Fitting a nanobody to a greasy surface with charged edges

A patch of exposed aromatic and aliphatic side chains offers a binder plenty to bury, but the charged groups around it must either find partners or stay in water. That is the problem posed by this largely beta-strand site on an amino acid adenylation domain-containing protein from Paenibacillus. The binder is a 120-residue nanobody. All structures here are computed, and so is every verdict on whether a mutation helps, hurts or preserves binding.

The target, possibly one domain of the full protein: DGSIEYLGRIDHQVKIRGYRIELGEVEAQLLTVDGIQKAVVTAWENEDGHKDLCAYIVASESMSLPELRNALQPKLPDYMIPTYVVQLDRFP

The starting nanobody: QVQLVESGGGLVQPGGSLRLSCAASGFTLSDYLASWVRQAPGEGFEWVSSILTSGSINDGDSAKGRFTTSRDDAKNTLYLQMSNLQPEDTGVYYCATVDLRDKDSGLGSWGQGTQVTVSS

Numbering runs sequentially along each chain, not by an antibody scheme. In the starting model, the binder's L33 in CDR1 and L52 and N58 in CDR2 gather around the target's W44. CDR3 covers the target's Y84 and V86, while the framework rests on its Y56 and L88. Each mutant is built on the best design so far and compared with it.

The first mutant puts D99G into CDR3, and predicted affinity falls. The aspartate only grazes the target's Y84, yet the glycine version has no reliable docked model. So slight a contact hardly explains this, and the aspartate may instead help shape the loop.

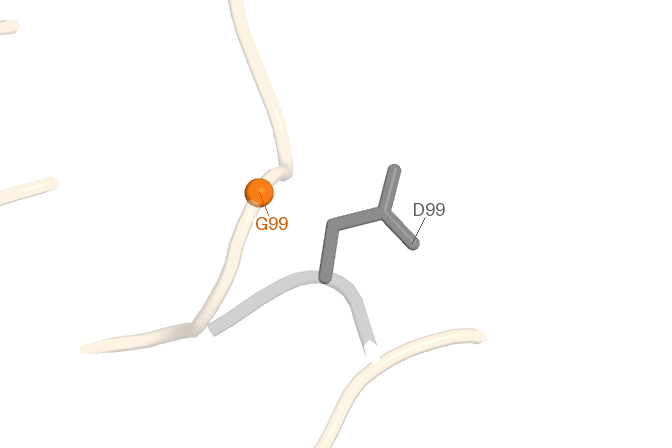
D99G laid onto the earlier pose, with the old side chain gray and the new orange; target residues, blue in these close-ups, are too distant to draw here. These views use one predicted model apiece and draw its polar contacts as dashes; the text goes by what most predictions agree on, which may be fewer bonds.

The variant with S54T in CDR2 and D99S in CDR3 looks like a worse binder in the prediction. S54 originally leans on the target's E47 and makes a backbone hydrogen bond with it, while this mutant finds no convincing position. Either mutation could be responsible, though D99 has again been replaced.

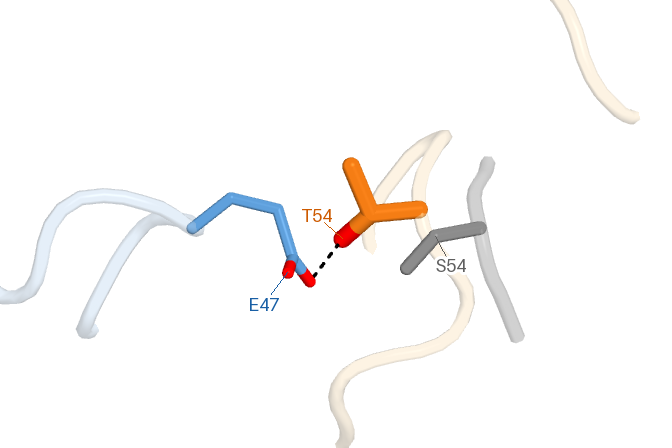
S54T beside the target's E47.

L33R, N58H and L107E, one in each CDR, leave the modelled hold on the target much tighter. The nanobody shifts, with R33 lying against the target's W44 as the leucine did. Where N58 touched W44 and bonded to the target's E45 backbone, H58 hydrogen-bonds to E45 and packs against it and E47. Histidine plausibly suits this acidic edge, being both a donor and a flat surface. E107 merely brushes the target's V86.

The target's Y56 also changes partners, losing the binder's S35 and V37 but gaining contact with A96 and a backbone hydrogen bond from T97. No single mutation can claim the gain, and all three are carried forward.

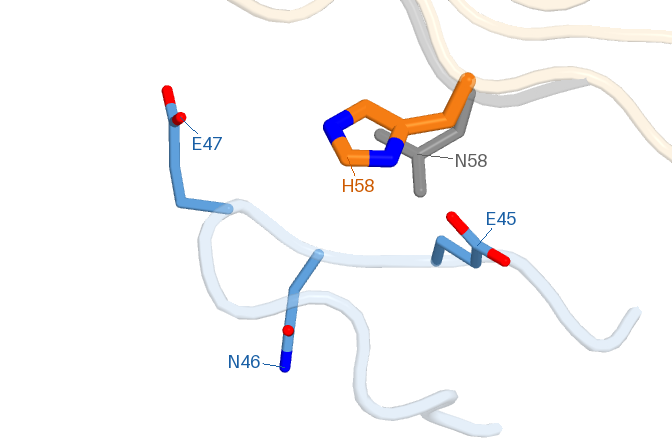
N58H near the target's E45, N46 and E47, with the old binder laid onto the new pose.

Applied to this design, R33T, H58D and the CDR3 mutation G108A are predicted to disfavor binding strongly. No dependable pose remains. Aspartate at 58 would bring negative charge to the target's E45 and E47, a likely source of repulsion. However, the mutant also alters the contact with W44 and adds a methyl group near V86 and L88.

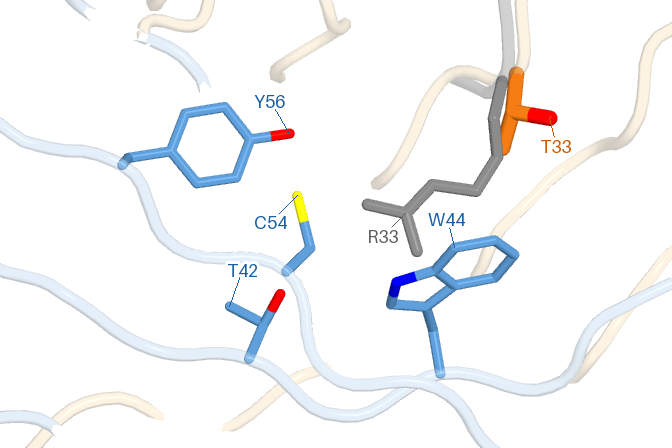
R33T laid onto the earlier pose, with the target's T42, W44, C54 and Y56.

With S50G in CDR2, computed affinity drops. The serine just reaches the target's W44, and the glycine keeps no consistent contact. The lost contact is small, so added backbone flexibility may contribute.

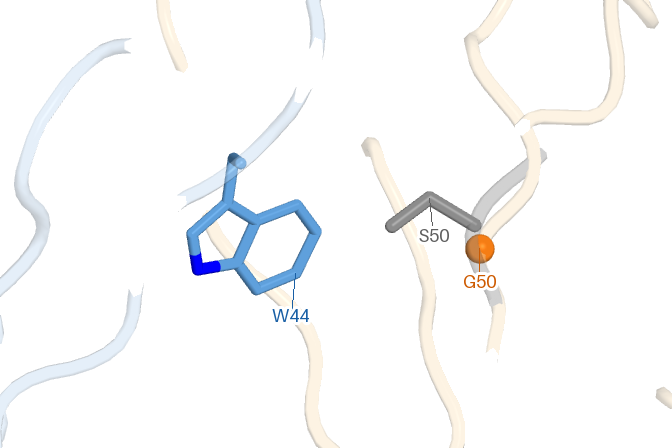
S50G next to the target's W44.

The mutant combining L52I in CDR2 with S105T in CDR3 is predicted to bind about as well as the best design so far. Isoleucine rests on the target's E47 as leucine did, and threonine skims L65 as serine did. The hydrogen bonds from the binder's S54 and H58 to the acidic edge disappear, while its V37 gains contact with the target's T42, perhaps in compensation. Neither mutation is kept.

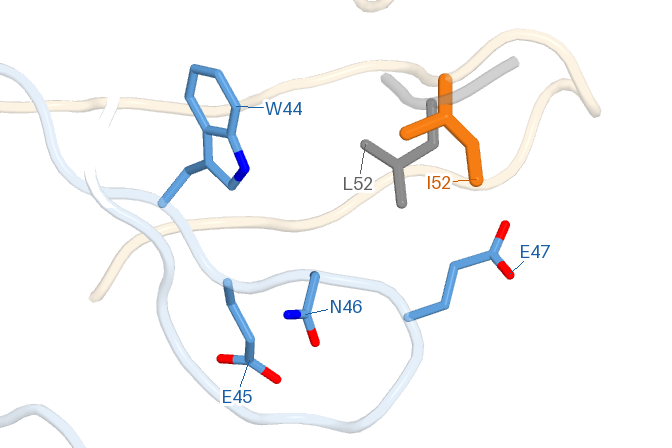
L52I alongside the target's W44, E45, N46 and E47.

A96F, K103L and G108I, all in CDR3, leave the predicted grip far looser. Beforehand, A96 sits against the target's Y56, G108 lies near V86 and L88, and K103 packs on Y84 with a backbone hydrogen bond to R69. The mutant cannot be placed with confidence. Two very small residues have become bulky, so crowding is a reasonable guess.

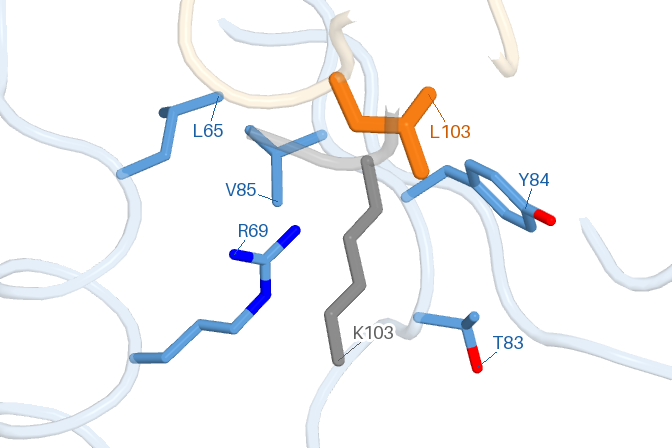
K103L laid onto the earlier pose, among the target's L65, R69, T83, Y84 and V85.

On its own, E107Y in CDR3 disfavors binding in the model. Glutamate has only glancing contact with the target's V86, and tyrosine adds little more than a brush with Q87. Meanwhile the binder's V98 leaves the target's Y84, and K103 and D104 lose their hydrogen bond and salt bridge to its R69. The ring seems to disturb the loop without finding a pocket.

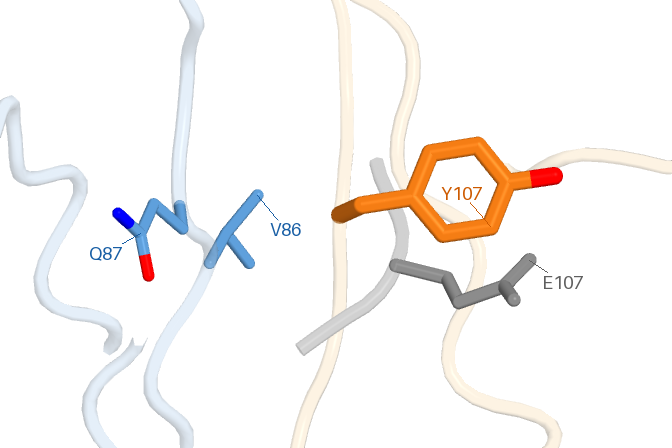
E107Y near the target's V86 and Q87.

When T97I and L100P go into CDR3, expected affinity falls sharply. The backbone hydrogen bond from 97 to the target's Y56 gives way to faint contact, and proline trades leucine's packing on Y84 for a backbone hydrogen bond. The nanobody shifts, gaining bonds to the target's N46 and E45 backbone but losing packing by its own W47 and L52. Those new polar contacts apparently cannot repay the losses.

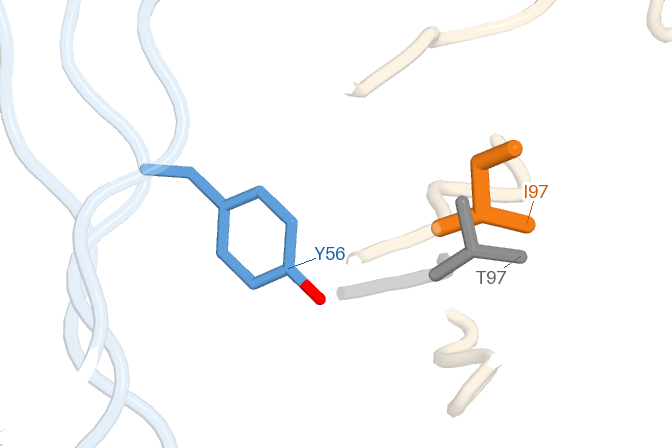
T97I beside the target's Y56.

The CDR3 variant V98I with D104P comes out as a weaker predicted binder. Valine fits against the target's C54, Y84 and V86, whereas isoleucine exchanges C54 for W44. Proline touches L65 and makes a backbone hydrogen bond with V85, but cannot keep aspartate's salt bridge to R69. The binder's K103 loses its contacts too, suggesting that this stretch of loop has rearranged.

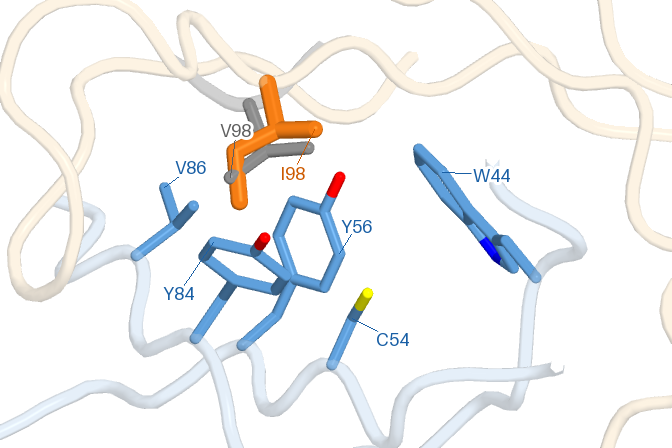
V98I among the target's W44, C54, Y56, Y84 and V86.

L52R in CDR2 loosens the computed hold. Arginine keeps leucine's contact with the target's E47 and adds a salt bridge, but the binder's S54 and H58 lose their hydrogen bonds to E47 and E45. Similar losses accompanied isoleucine without a net penalty, so they are not the whole explanation. An exposed ion pair may simply repay too little for immobilizing a long side chain.

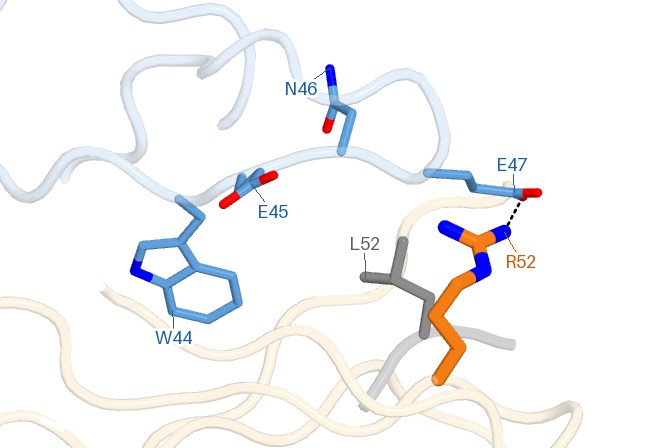
L52R with the target's W44, E45, N46 and E47.

Together, R33F in CDR1 and K103R and E107L in CDR3 weigh heavily against predicted binding. The old residues meet the target's W44, Y84 and R69, and lightly V86, but the mutant has no trustworthy pose. Phenylalanine beside tryptophan sounds attractive and lysine to arginine sounds mild, yet the combination fares badly, and the cause cannot be isolated.

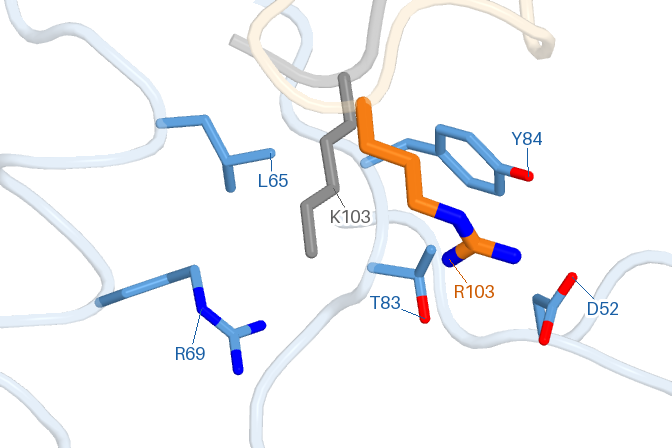
K103R near the target's D52, L65, R69, T83 and Y84.

Put V98Y and S109V into CDR3, and modelled affinity drops steeply. Again no clear pose emerges. Tyrosine is probably too large for valine's place among the target's C54, Y84 and V86, although the change at 109, on the fringe of Y56, V86 and L88, may also matter.

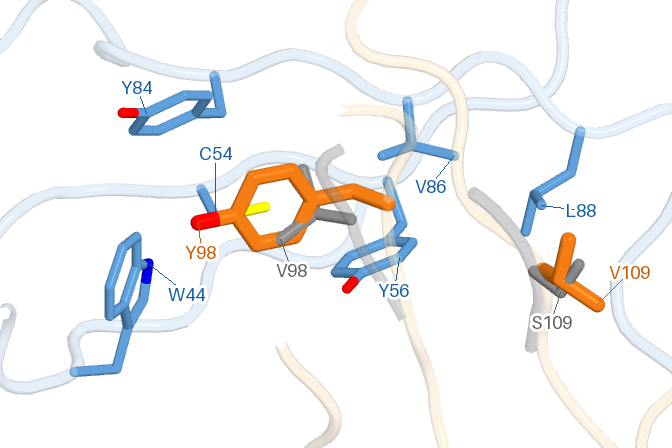
V98Y and S109V laid onto the earlier pose, with the target's W44, C54, Y56, Y84, V86 and L88.

The variant pairing L52G in CDR2 with V98I in CDR3 looks like a poorer binder in the calculation. Glycine gives up most of leucine's contact with the target's E47. Isoleucine again reaches W44, this time at the expense of V86. In neither mutant does it keep all of valine's partners, hinting at a pocket sensitive to even one extra carbon.

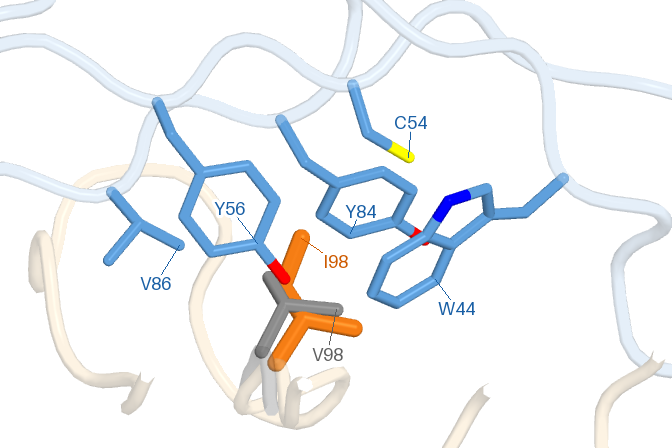
V98I against the target's W44, C54, Y56, Y84 and V86.

R33A in CDR1 and L52D in CDR2 tighten the predicted hold. Alanine still touches the target's W44, while aspartate leaves E47 and only grazes W44 and E45. The nanobody shifts again: its W47 moves off the target's W44 and E45 onto L23, its F45 reaches F91, and its S35 meets T42, though S54 loses its bond to E47. An acid near an acidic edge is surprising, and the benefit may come from the framework settling onto hydrophobic surface. Both mutations are kept, their separate effects unknown.

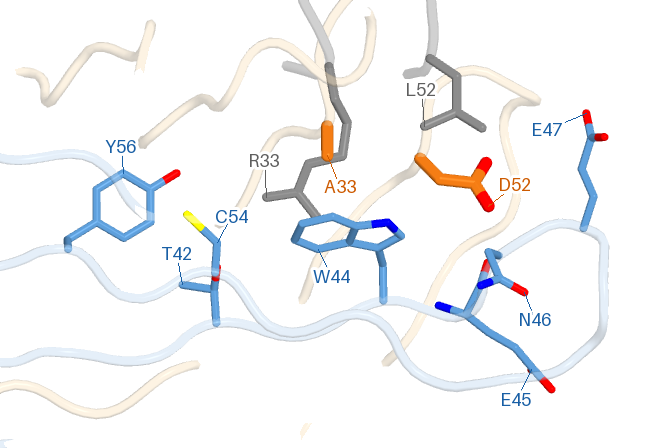
R33A and L52D with the target's T42, W44, E45, N46, E47, C54 and Y56.

Applied next, L100V in CDR3 favors binding in the model and is carried forward. Valine packs against the target's W44 and Y84 just as leucine does, so a change of partners does not explain the gain. A shorter, less flexible hydrophobic side chain may fit between the rings more easily.

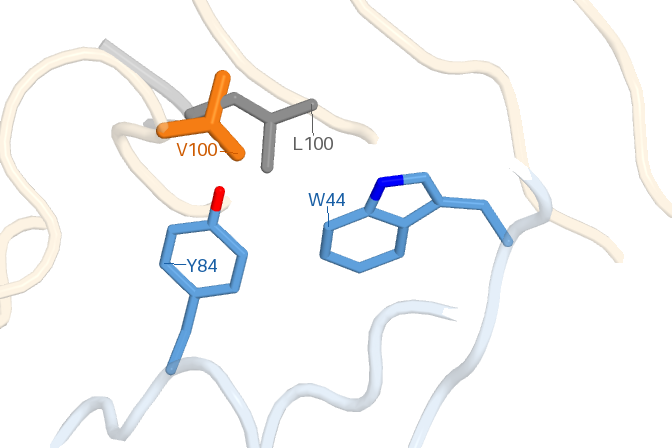
L100V beside the target's W44 and Y84.

With S56V in CDR2 and T97Y and D99S in CDR3, predicted affinity falls a long way, and the mutant has no credible pose. The binder's S56 had no lasting contact, but T97 supplied the backbone hydrogen bond to the target's Y56, and D99 lay at the edge of Y84. Both CDR3 positions have featured in earlier losses, making them the likelier suspects.

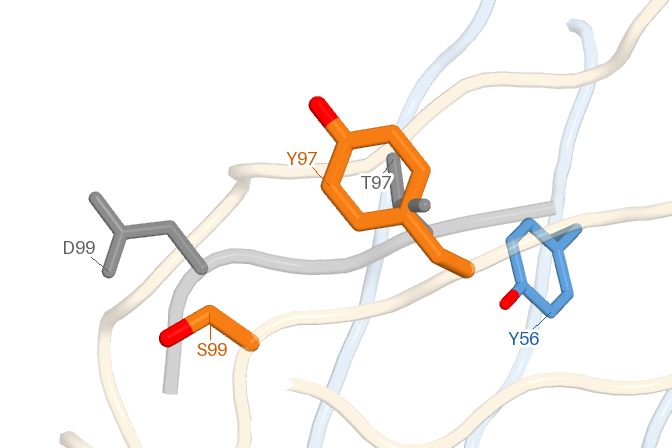
T97Y and D99S, with the target's Y56.

The best design overall is the L100V mutant, which differs from the start by L33A, L52D, N58H, L100V and L107E. It is predicted to bind far better than the starting nanobody, with a confidently modelled interface.

Its sequence: QVQLVESGGGLVQPGGSLRLSCAASGFTLSDYAASWVRQAPGEGFEWVSSIDTSGSIHDGDSAKGRFTTSRDDAKNTLYLQMSNLQPEDTGVYYCATVDVRDKDSGEGSWGQGTQVTVSS

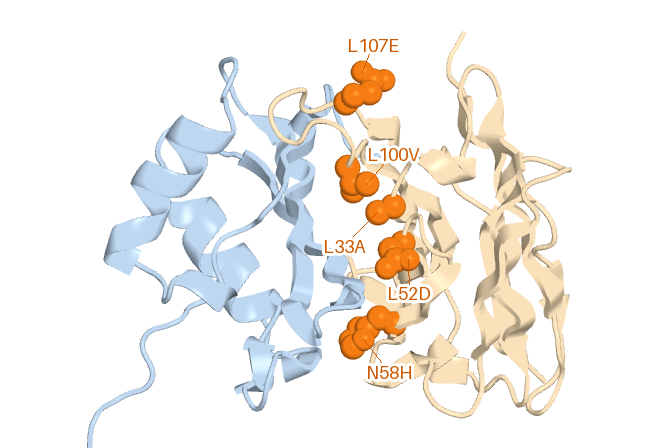
The final complex, with the target pale blue, the binder pale orange and the side chains that differ from the start as orange spheres.

For this target, the predictions favor compact hydrophobic side chains against its aromatic ones. The binder's V98 fits among the target's W44, C54, Y84 and V86, V100 spans W44 and Y84, and K103 also lies on Y84. A96 and the T97 backbone hold the target's Y56. The binder's A33, S50, D52 and H58 surround W44, with S50 also bonding to the target's A43 backbone.

The large rings come from the framework. The binder's F45, W47, Y94 and W110 cover hydrophobic surface that includes the target's V14, L23, V40, L88, F91 and P92. At the rim, the binder's E43 forms a salt bridge with the target's R9, and its E46 hydrogen-bonds to H12.

The predictions also favor keeping the binder's D99, S50 and E107, even where direct contact is slight, and avoiding arginine at 52. Bulkier residues at 96 to 98 and 108, and prolines in CDR3, appear only in weaker mutants, though always with other mutations. In these models, a close fit seems to count for more than a bigger side chain or an extra charge pair.